Interviewer: The target is LSU ribosomal protein L18AE: MPHPTGPTDPNTEALIKAMKKKKEKFYLNLARHLAKSARSKVPVNVTKIGKFANNEPVAVPGKVLGSGEIKKPVVVYALSFSKSARRKITASGGKCLPLQDVDKKARIMI

The starting minibinder is: PSDAELARRFRRLLRELERRLPESEEEAERVVRRMRRAGVPASLMEHIPNPFEGPDGALDVLEYLAEQHEEAARS

Modelled complex:
Amino acid sequence: MPHPTGPTDPNTEALIKAMKKKKEKFYLNLARHLAKSARSKVPVNVTKIGKFANNEPVAVPGKVLGSGEIKKPVVVYALSFSKSARRKITASGGKCLPLQDVDKKARIMI
Amino acid sequence: PSDAELARRFRRLLRELERRLPESEEEAERVVRRMRRAGVPASLMEHIPNPFEGPDGALDVLEYLAEQHEEAARS
């Protein structure tokens, strides 16, 4: 096969299709990021979430890692969370939610 | 190295670091050197806090890379 990478997880593929069906810019943009190859995806640290969240939920089209600190409660939707990320977000009063439940009020963060 | 070999290297480093966290800056520097030698991209290394002061960054990066290479090895 000429391109060996891309989203291969069936759950991620189903999520991309569901988002594209909504035909709204927010969900199409999110689906575009989800469709990137594994090597093109860059994980997001809790530090970035804590610095750049502006009192709104955050949507990460990938994995959230727990490097650094987060000092405020943020509701985060993502494909997955490392153990440390989940611990730190919850300890700061935030929530770790599956990306499939994302609200379009969320800010896409990459 | 193949994706399978890289995944095994990252999992081994992850297990070693989980089992025994560095107790000095010298040990942490050796961990960083091992991660770099194992193929952790420089872009990710720049964002890892010192493993002696905060090991979560190194642990998370090793797990993330192992998962990436395990997925690639299955294609």

Designer: Every structure and outcome here is a computed prediction, unconfirmed by experiment.

Interviewer: The first round puts aspartate in place of the binder's Gly54. Would dropping it mean missing a better binder?

Designer: This loop glycine has no reliable contacts, since the starting design has no well-defined placement. Yes, keep the edit: predicted binding is far better, making this the incumbent. Asp54 forms a salt bridge with target Lys88 and a hydrogen bond to the target's Gly68 backbone, probably anchoring the loop.

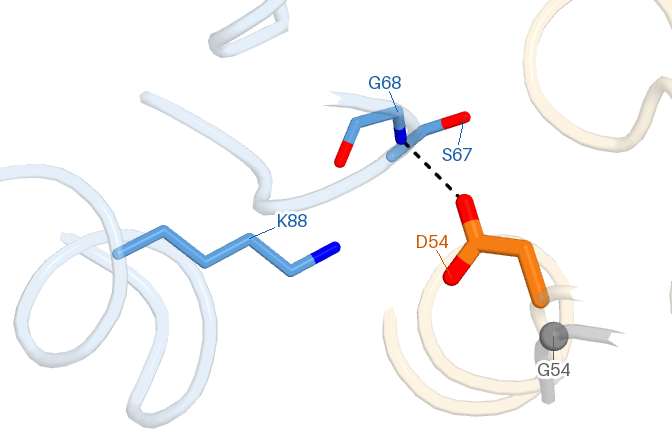
Aspartate in place of Gly54 near target Ser67, Gly68 and Lys88, with the old residue gray, the new orange and the target's blue. Throughout, dashed lines are the polar contacts of just the one model drawn; only those that persist from model to model count as bonds in the text.

Interviewer: Binder Asp56, in helix 4, rests against target Ser84 and pairs with Arg87 and Lys88. Does glutamine in its place gain or lose affinity?

Designer: It loses a great deal of predicted affinity, and the binder cannot be placed reliably. Those basic target residues probably need a negative partner.

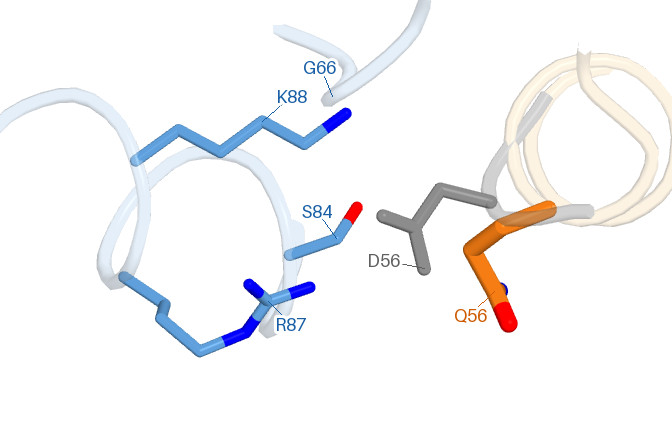
Glutamine in place of Asp56, with target Ser84, Arg87 and Lys88.

Interviewer: Binder Leu44, in helix 3, touches target Pro43. What does valine in its place do to the complex?

Designer: It greatly weakens the modelled complex. Valine makes no lasting contact, probably being too short. Binder Tyr64 picks up target Leu65, but binder Asp56 loses its bridge to target Lys88.

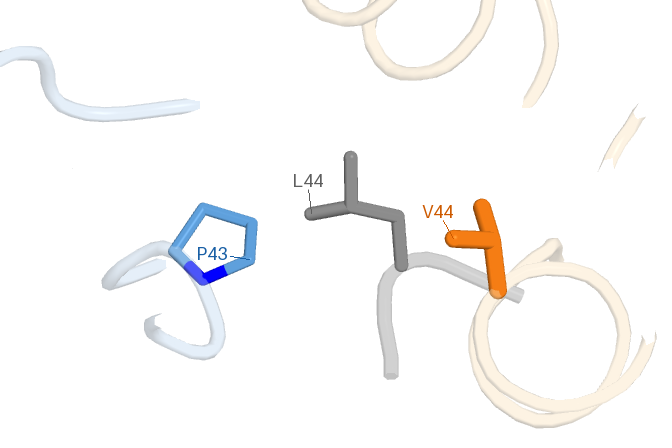
Valine in place of Leu44, with target Pro43.

Interviewer: I'm tempted to skip glutamate in place of Asp56, the partner of target Ser84, Arg87 and Lys88. Would I miss anything?

Designer: No, predicted binding declines. Glutamate keeps target Ser84 and Arg87 but loses Lys88. Contacts shift elsewhere too, suggesting that the longer acid nudges the binder out of position.

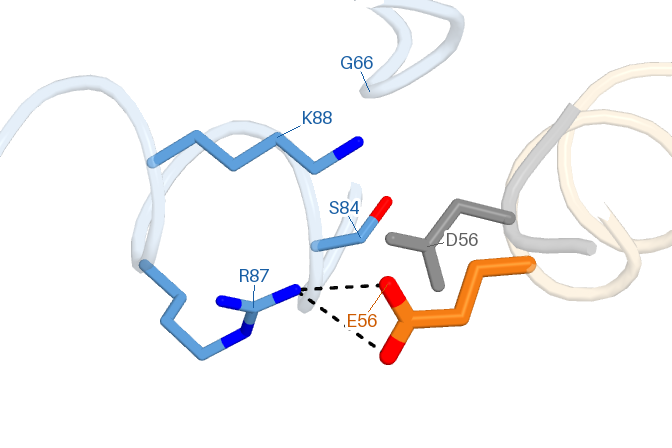
Glutamate in place of Asp56, with target Ser84, Arg87 and Lys88.

Interviewer: Binder Pro49, in a loop, grazes target Ser67. Does isoleucine in its place raise or lower affinity?

Designer: It raises predicted affinity and joins Asp54 in the incumbent. Isoleucine still only grazes that serine, while binder Asp56 now also packs against target Lys88. The local contacts don't explain the gain, which may be indirect.

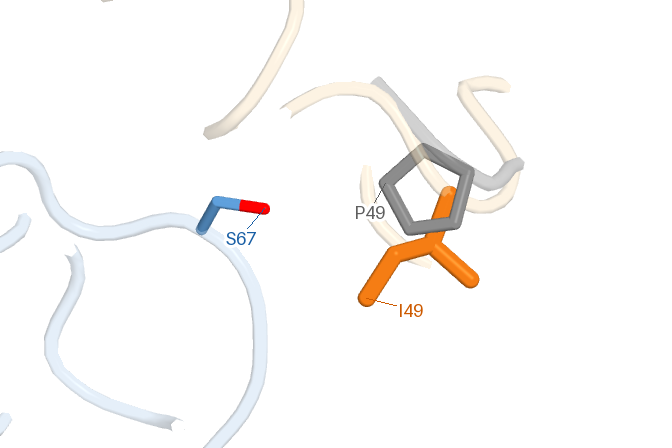
Isoleucine in place of Pro49, with target Ser67.

Interviewer: Binder Gln68, in helix 4, has no lasting target contact. How does leucine in its place affect the complex?

Designer: Predicted strength is about the same, so the incumbent stays. Leucine reaches target Ala38, but that hydrophobic contact apparently adds little.

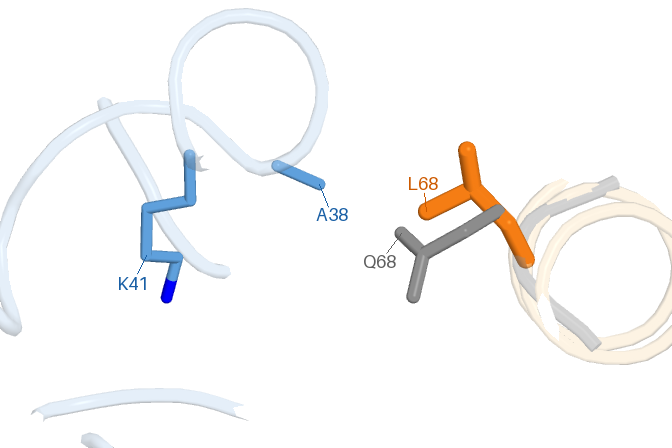
Leucine in place of Gln68, with target Ala38 and Lys41.

Interviewer: Binder Asp60, in helix 4, lies against target Leu65 and Ser82 and hydrogen-bonds to Ser82, Ser84 and the Gly66 backbone. Is glutamate in its place worth keeping?

Designer: No, predicted binding falls sharply. The hydrogen bonds survive, but the Leu65 contact goes, as does binder Asp56's packing against target Lys88. This polar site probably fits the shorter acid.

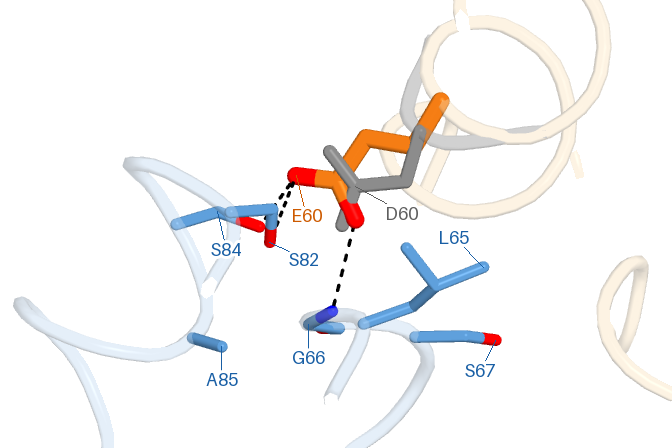
Glutamate in place of Asp60, with target Leu65, Gly66, Ser82 and Ser84.

Interviewer: Binder Tyr64, in helix 4, leans on target Pro43 and Lys63. Does aspartate in its place gain or lose affinity?

Designer: It loses heavily in the prediction. Aspartate touches target Lys63 and forms a salt bridge with it, but gives up Pro43. Charge pairing apparently cannot replace the ring's broad surface.

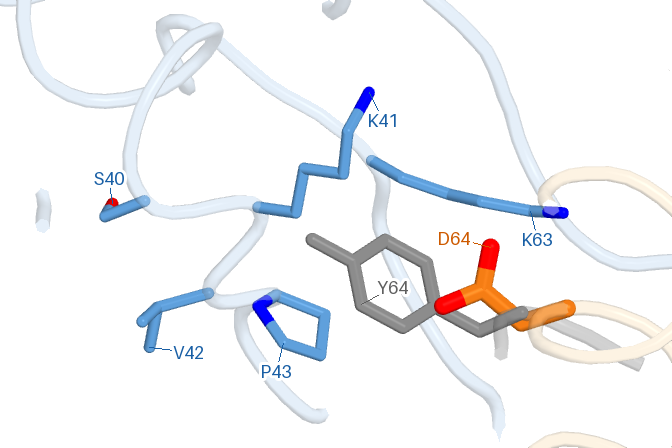
Aspartate in place of Tyr64, with target Pro43 and Lys63.

Interviewer: What does tyrosine in place of Asp60, which hydrogen-bonds to target Gly66, Ser82 and Ser84, do to the complex?

Designer: It severely weakens the modelled complex, leaving no dependable arrangement. The ring is probably too bulky for a site that disfavors even glutamate.

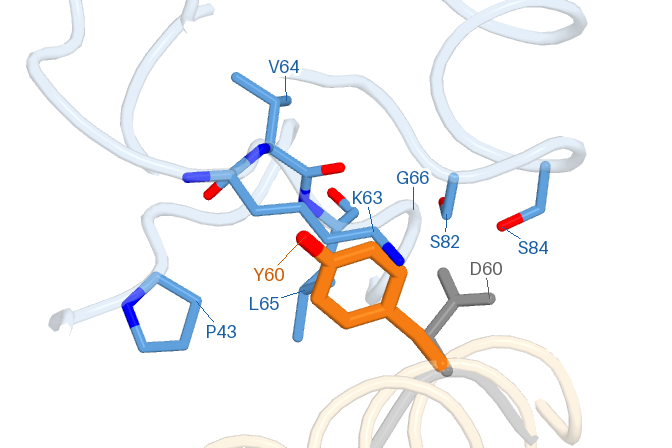
Tyrosine in place of Asp60, laid onto the earlier design's pose, with target Leu65, Gly66, Ser82 and Ser84.

Interviewer: Would I miss a better binder by dropping tryptophan in place of Leu44, which touches target Pro43?

Designer: No, predicted binding declines. Tryptophan keeps that contact and binder Asp3 gains a salt bridge to target Arg39, but binder Asp60 stops packing against target Ser82. The bulk may shift the binder, with leucine's intermediate size fitting better.

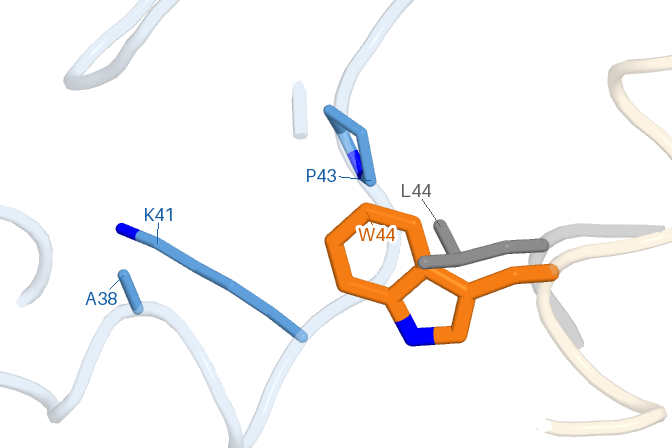
Tryptophan in place of Leu44, with target Ala38, Lys41 and Pro43.

Interviewer: Does affinity rise or fall with methionine in place of binder Gln68, which lacks a steady partner?

Designer: Neither, by prediction, so glutamine stays. Methionine touches target Ala38, binder Asp3 pairs with target Arg39, and binder His47 engages target Pro43 and Val44. Extra contacts need not improve a design.

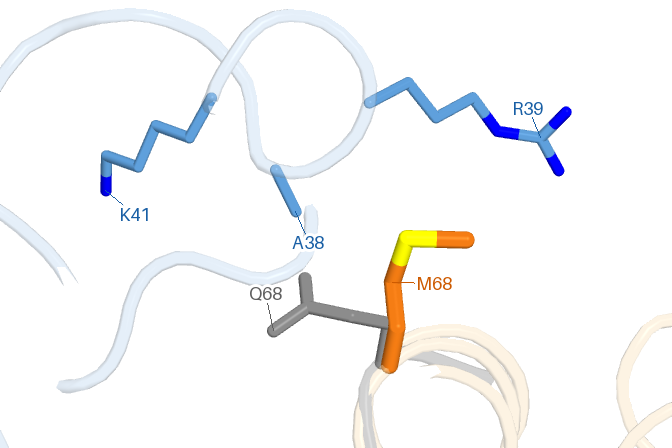
Methionine in place of Gln68, with target Ala38, Arg39 and Lys41.

Interviewer: Binder Asp54 holds target Gly68 and Lys88. How does phenylalanine in its place change the complex's strength?

Designer: Computed strength drops steeply. Phenylalanine finds no stable contact, and binder Asp56 no longer packs against target Lys88. That supports a role for the negative charge at position 54.

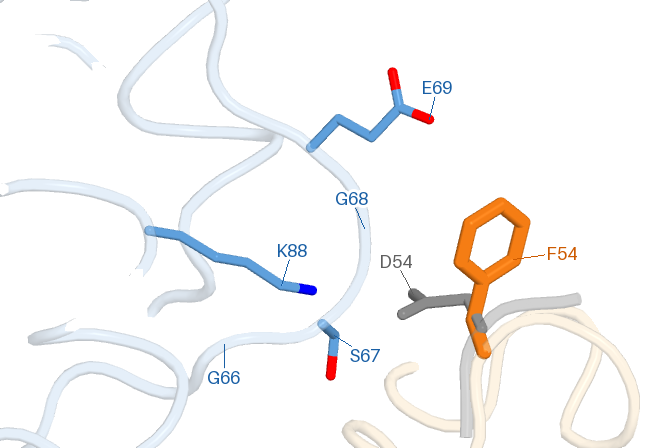
Phenylalanine in place of Asp54, with target Gly68 and Lys88.

Interviewer: Binder Gly57, in helix 4, just brushes target Ser67. Should I keep histidine in its place?

Designer: No, predicted binding is far worse, and the binder's placement becomes uncertain. There is probably no room for a ring.

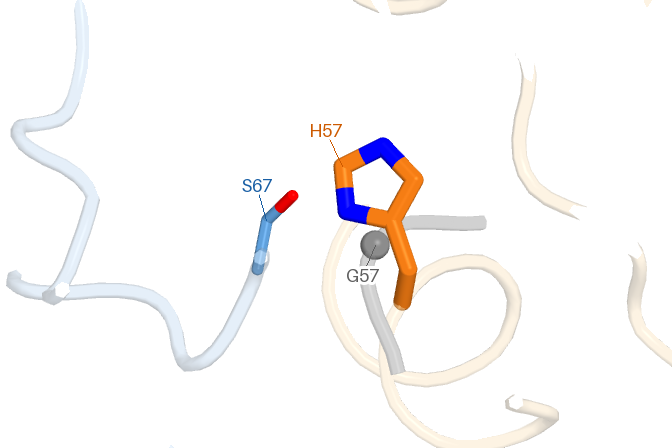
Histidine in place of Gly57, with target Ser67.

Interviewer: Does serine in place of Gly57, at that same light contact, gain or lose affinity?

Designer: It loses much predicted affinity. Serine presses against target Ser67, while binder Asp56 and Asp60 lose their packing against target Lys88 and Ser82, respectively. The side chain may prop the helix away.

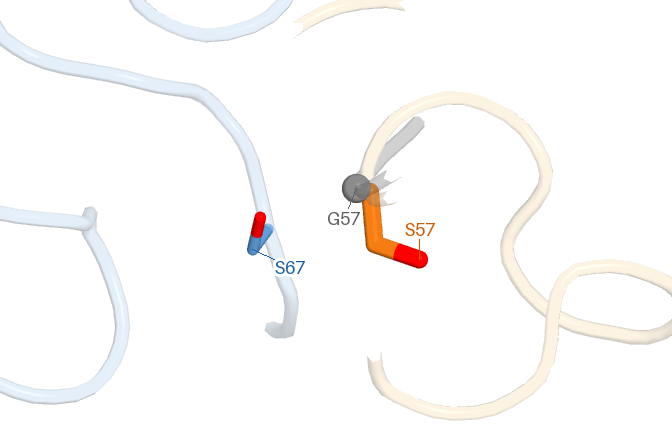
Serine in place of Gly57, with target Ser67.

Interviewer: With Ile49 present, binder Asp56 packs against target Ser84 and Lys88 and bridges to Arg87 and Lys88. What does glutamate in its place do now?

Designer: It again weakens the predicted complex. Target Ser84 and Arg87 stay engaged and Lys88 is lost, so length seems to matter alongside charge.

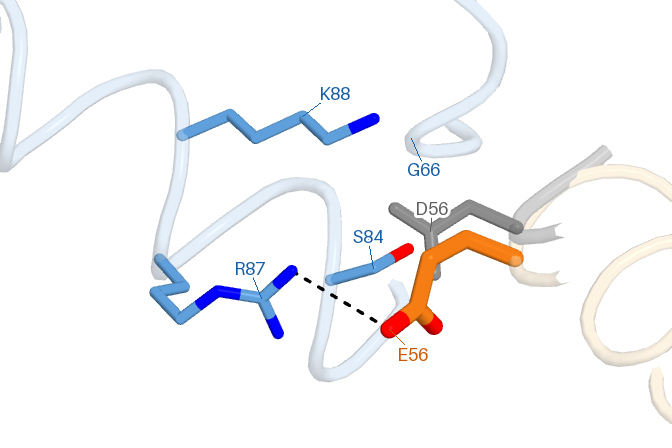
Glutamate in place of Asp56, with target Gly66, Ser84, Arg87 and Lys88.

Interviewer: Suppose I drop threonine in place of Tyr64, which rests on target Pro43 and Lys63. Do I miss a better binder?

Designer: No, expected binding is far worse. Threonine touches target Lys63 and Leu65 but, like aspartate, misses Pro43. The ring's reach is probably what counts.

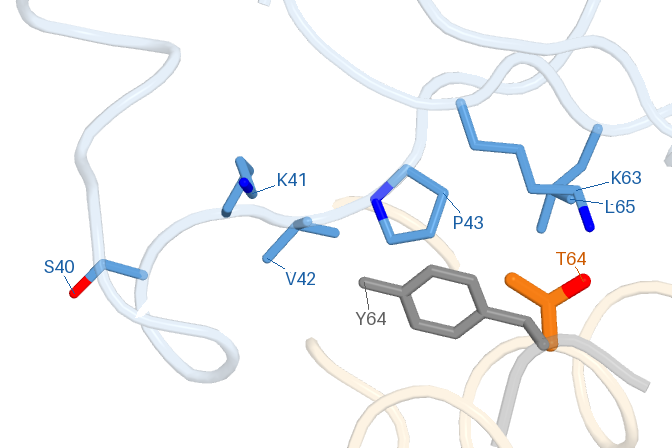
Threonine in place of Tyr64, with target Pro43, Lys63 and Leu65.

Interviewer: Does alanine in place of Gly57, which skims target Ser67, raise or lower affinity?

Designer: It lowers predicted affinity sharply. Alanine meets target Ser67, and binder Asp56 and Asp60 lose the same packing as with serine. Alanine usually suits helices, but here even a methyl group seems too large.

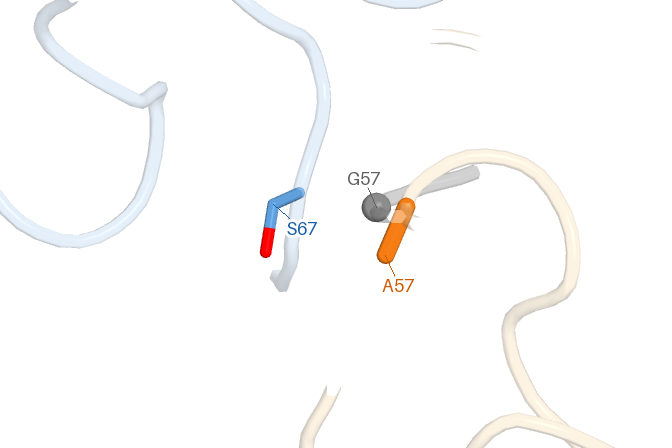
Alanine in place of Gly57, with target Ser67.

Interviewer: Binder Glu53, in a loop, has no persistent target contact. What does proline in its place do to the complex?

Designer: It greatly strengthens the modelled complex and enters the incumbent. Proline makes no steady contact either, but binder His47 now packs against target Val44 and Leu65, and binder Ile49 against target Ser67. Binder Asp54 loses its hydrogen bond to target Gly68. Proline restricts the backbone and may hold the loop in a shape that seats its neighbors better.

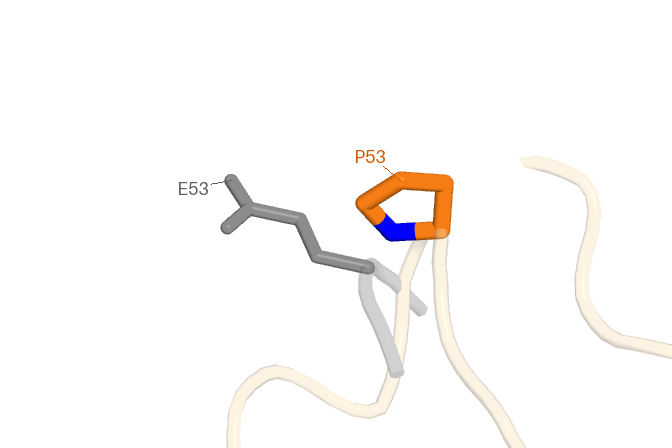
Proline in place of Glu53, with no target residue close enough to draw.

Interviewer: Which design is best overall?

Designer: The one carrying Ile49, Pro53 and Asp54. It has a confidently modelled interface and is predicted to bind far better than the start: PSDAELARRFRRLLRELERRLPESEEEAERVVRRMRRAGVPASLMEHIINPFPDPDGALDVLEYLAEQHEEAARS

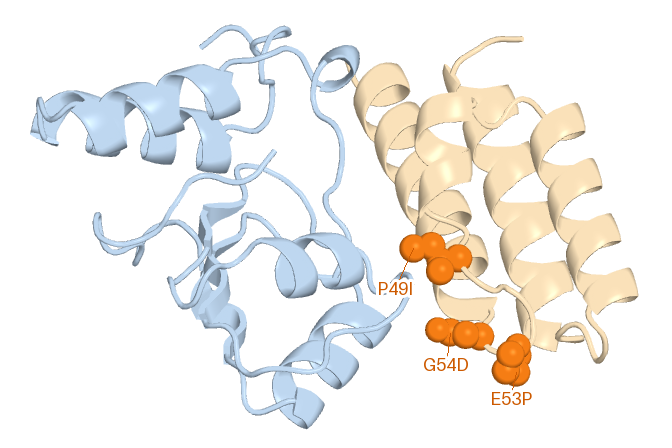
The final complex, with the target pale blue, the binder pale orange and side chains that differ from the start as orange spheres.

Interviewer: What does this target want from a binder?

Designer: The predictions favor aspartates: binder Asp54 and Asp56 at the target's basic Arg87 and Lys88 patch, and binder Asp60 among target Gly66, Ser82 and Ser84. Against target Pro43, they favor a medium hydrophobic side chain at binder position 44 and an aromatic ring at 64. In the binder's loop they prefer Ile49 and Pro53, the latter probably for shape.

Binder His47 also contacts the target's Pro43 to Asn45 stretch, and binder Glu63 and Glu67 pair with target Lys63, though no round tests these positions.

Hydrophobic edits at binder position 68 bring no predicted benefit. The predictions argue against lengthening the acids at 56 and 60, removing the charge from any of those aspartates, shrinking Tyr64, resizing Leu44, or adding a side chain at Gly57.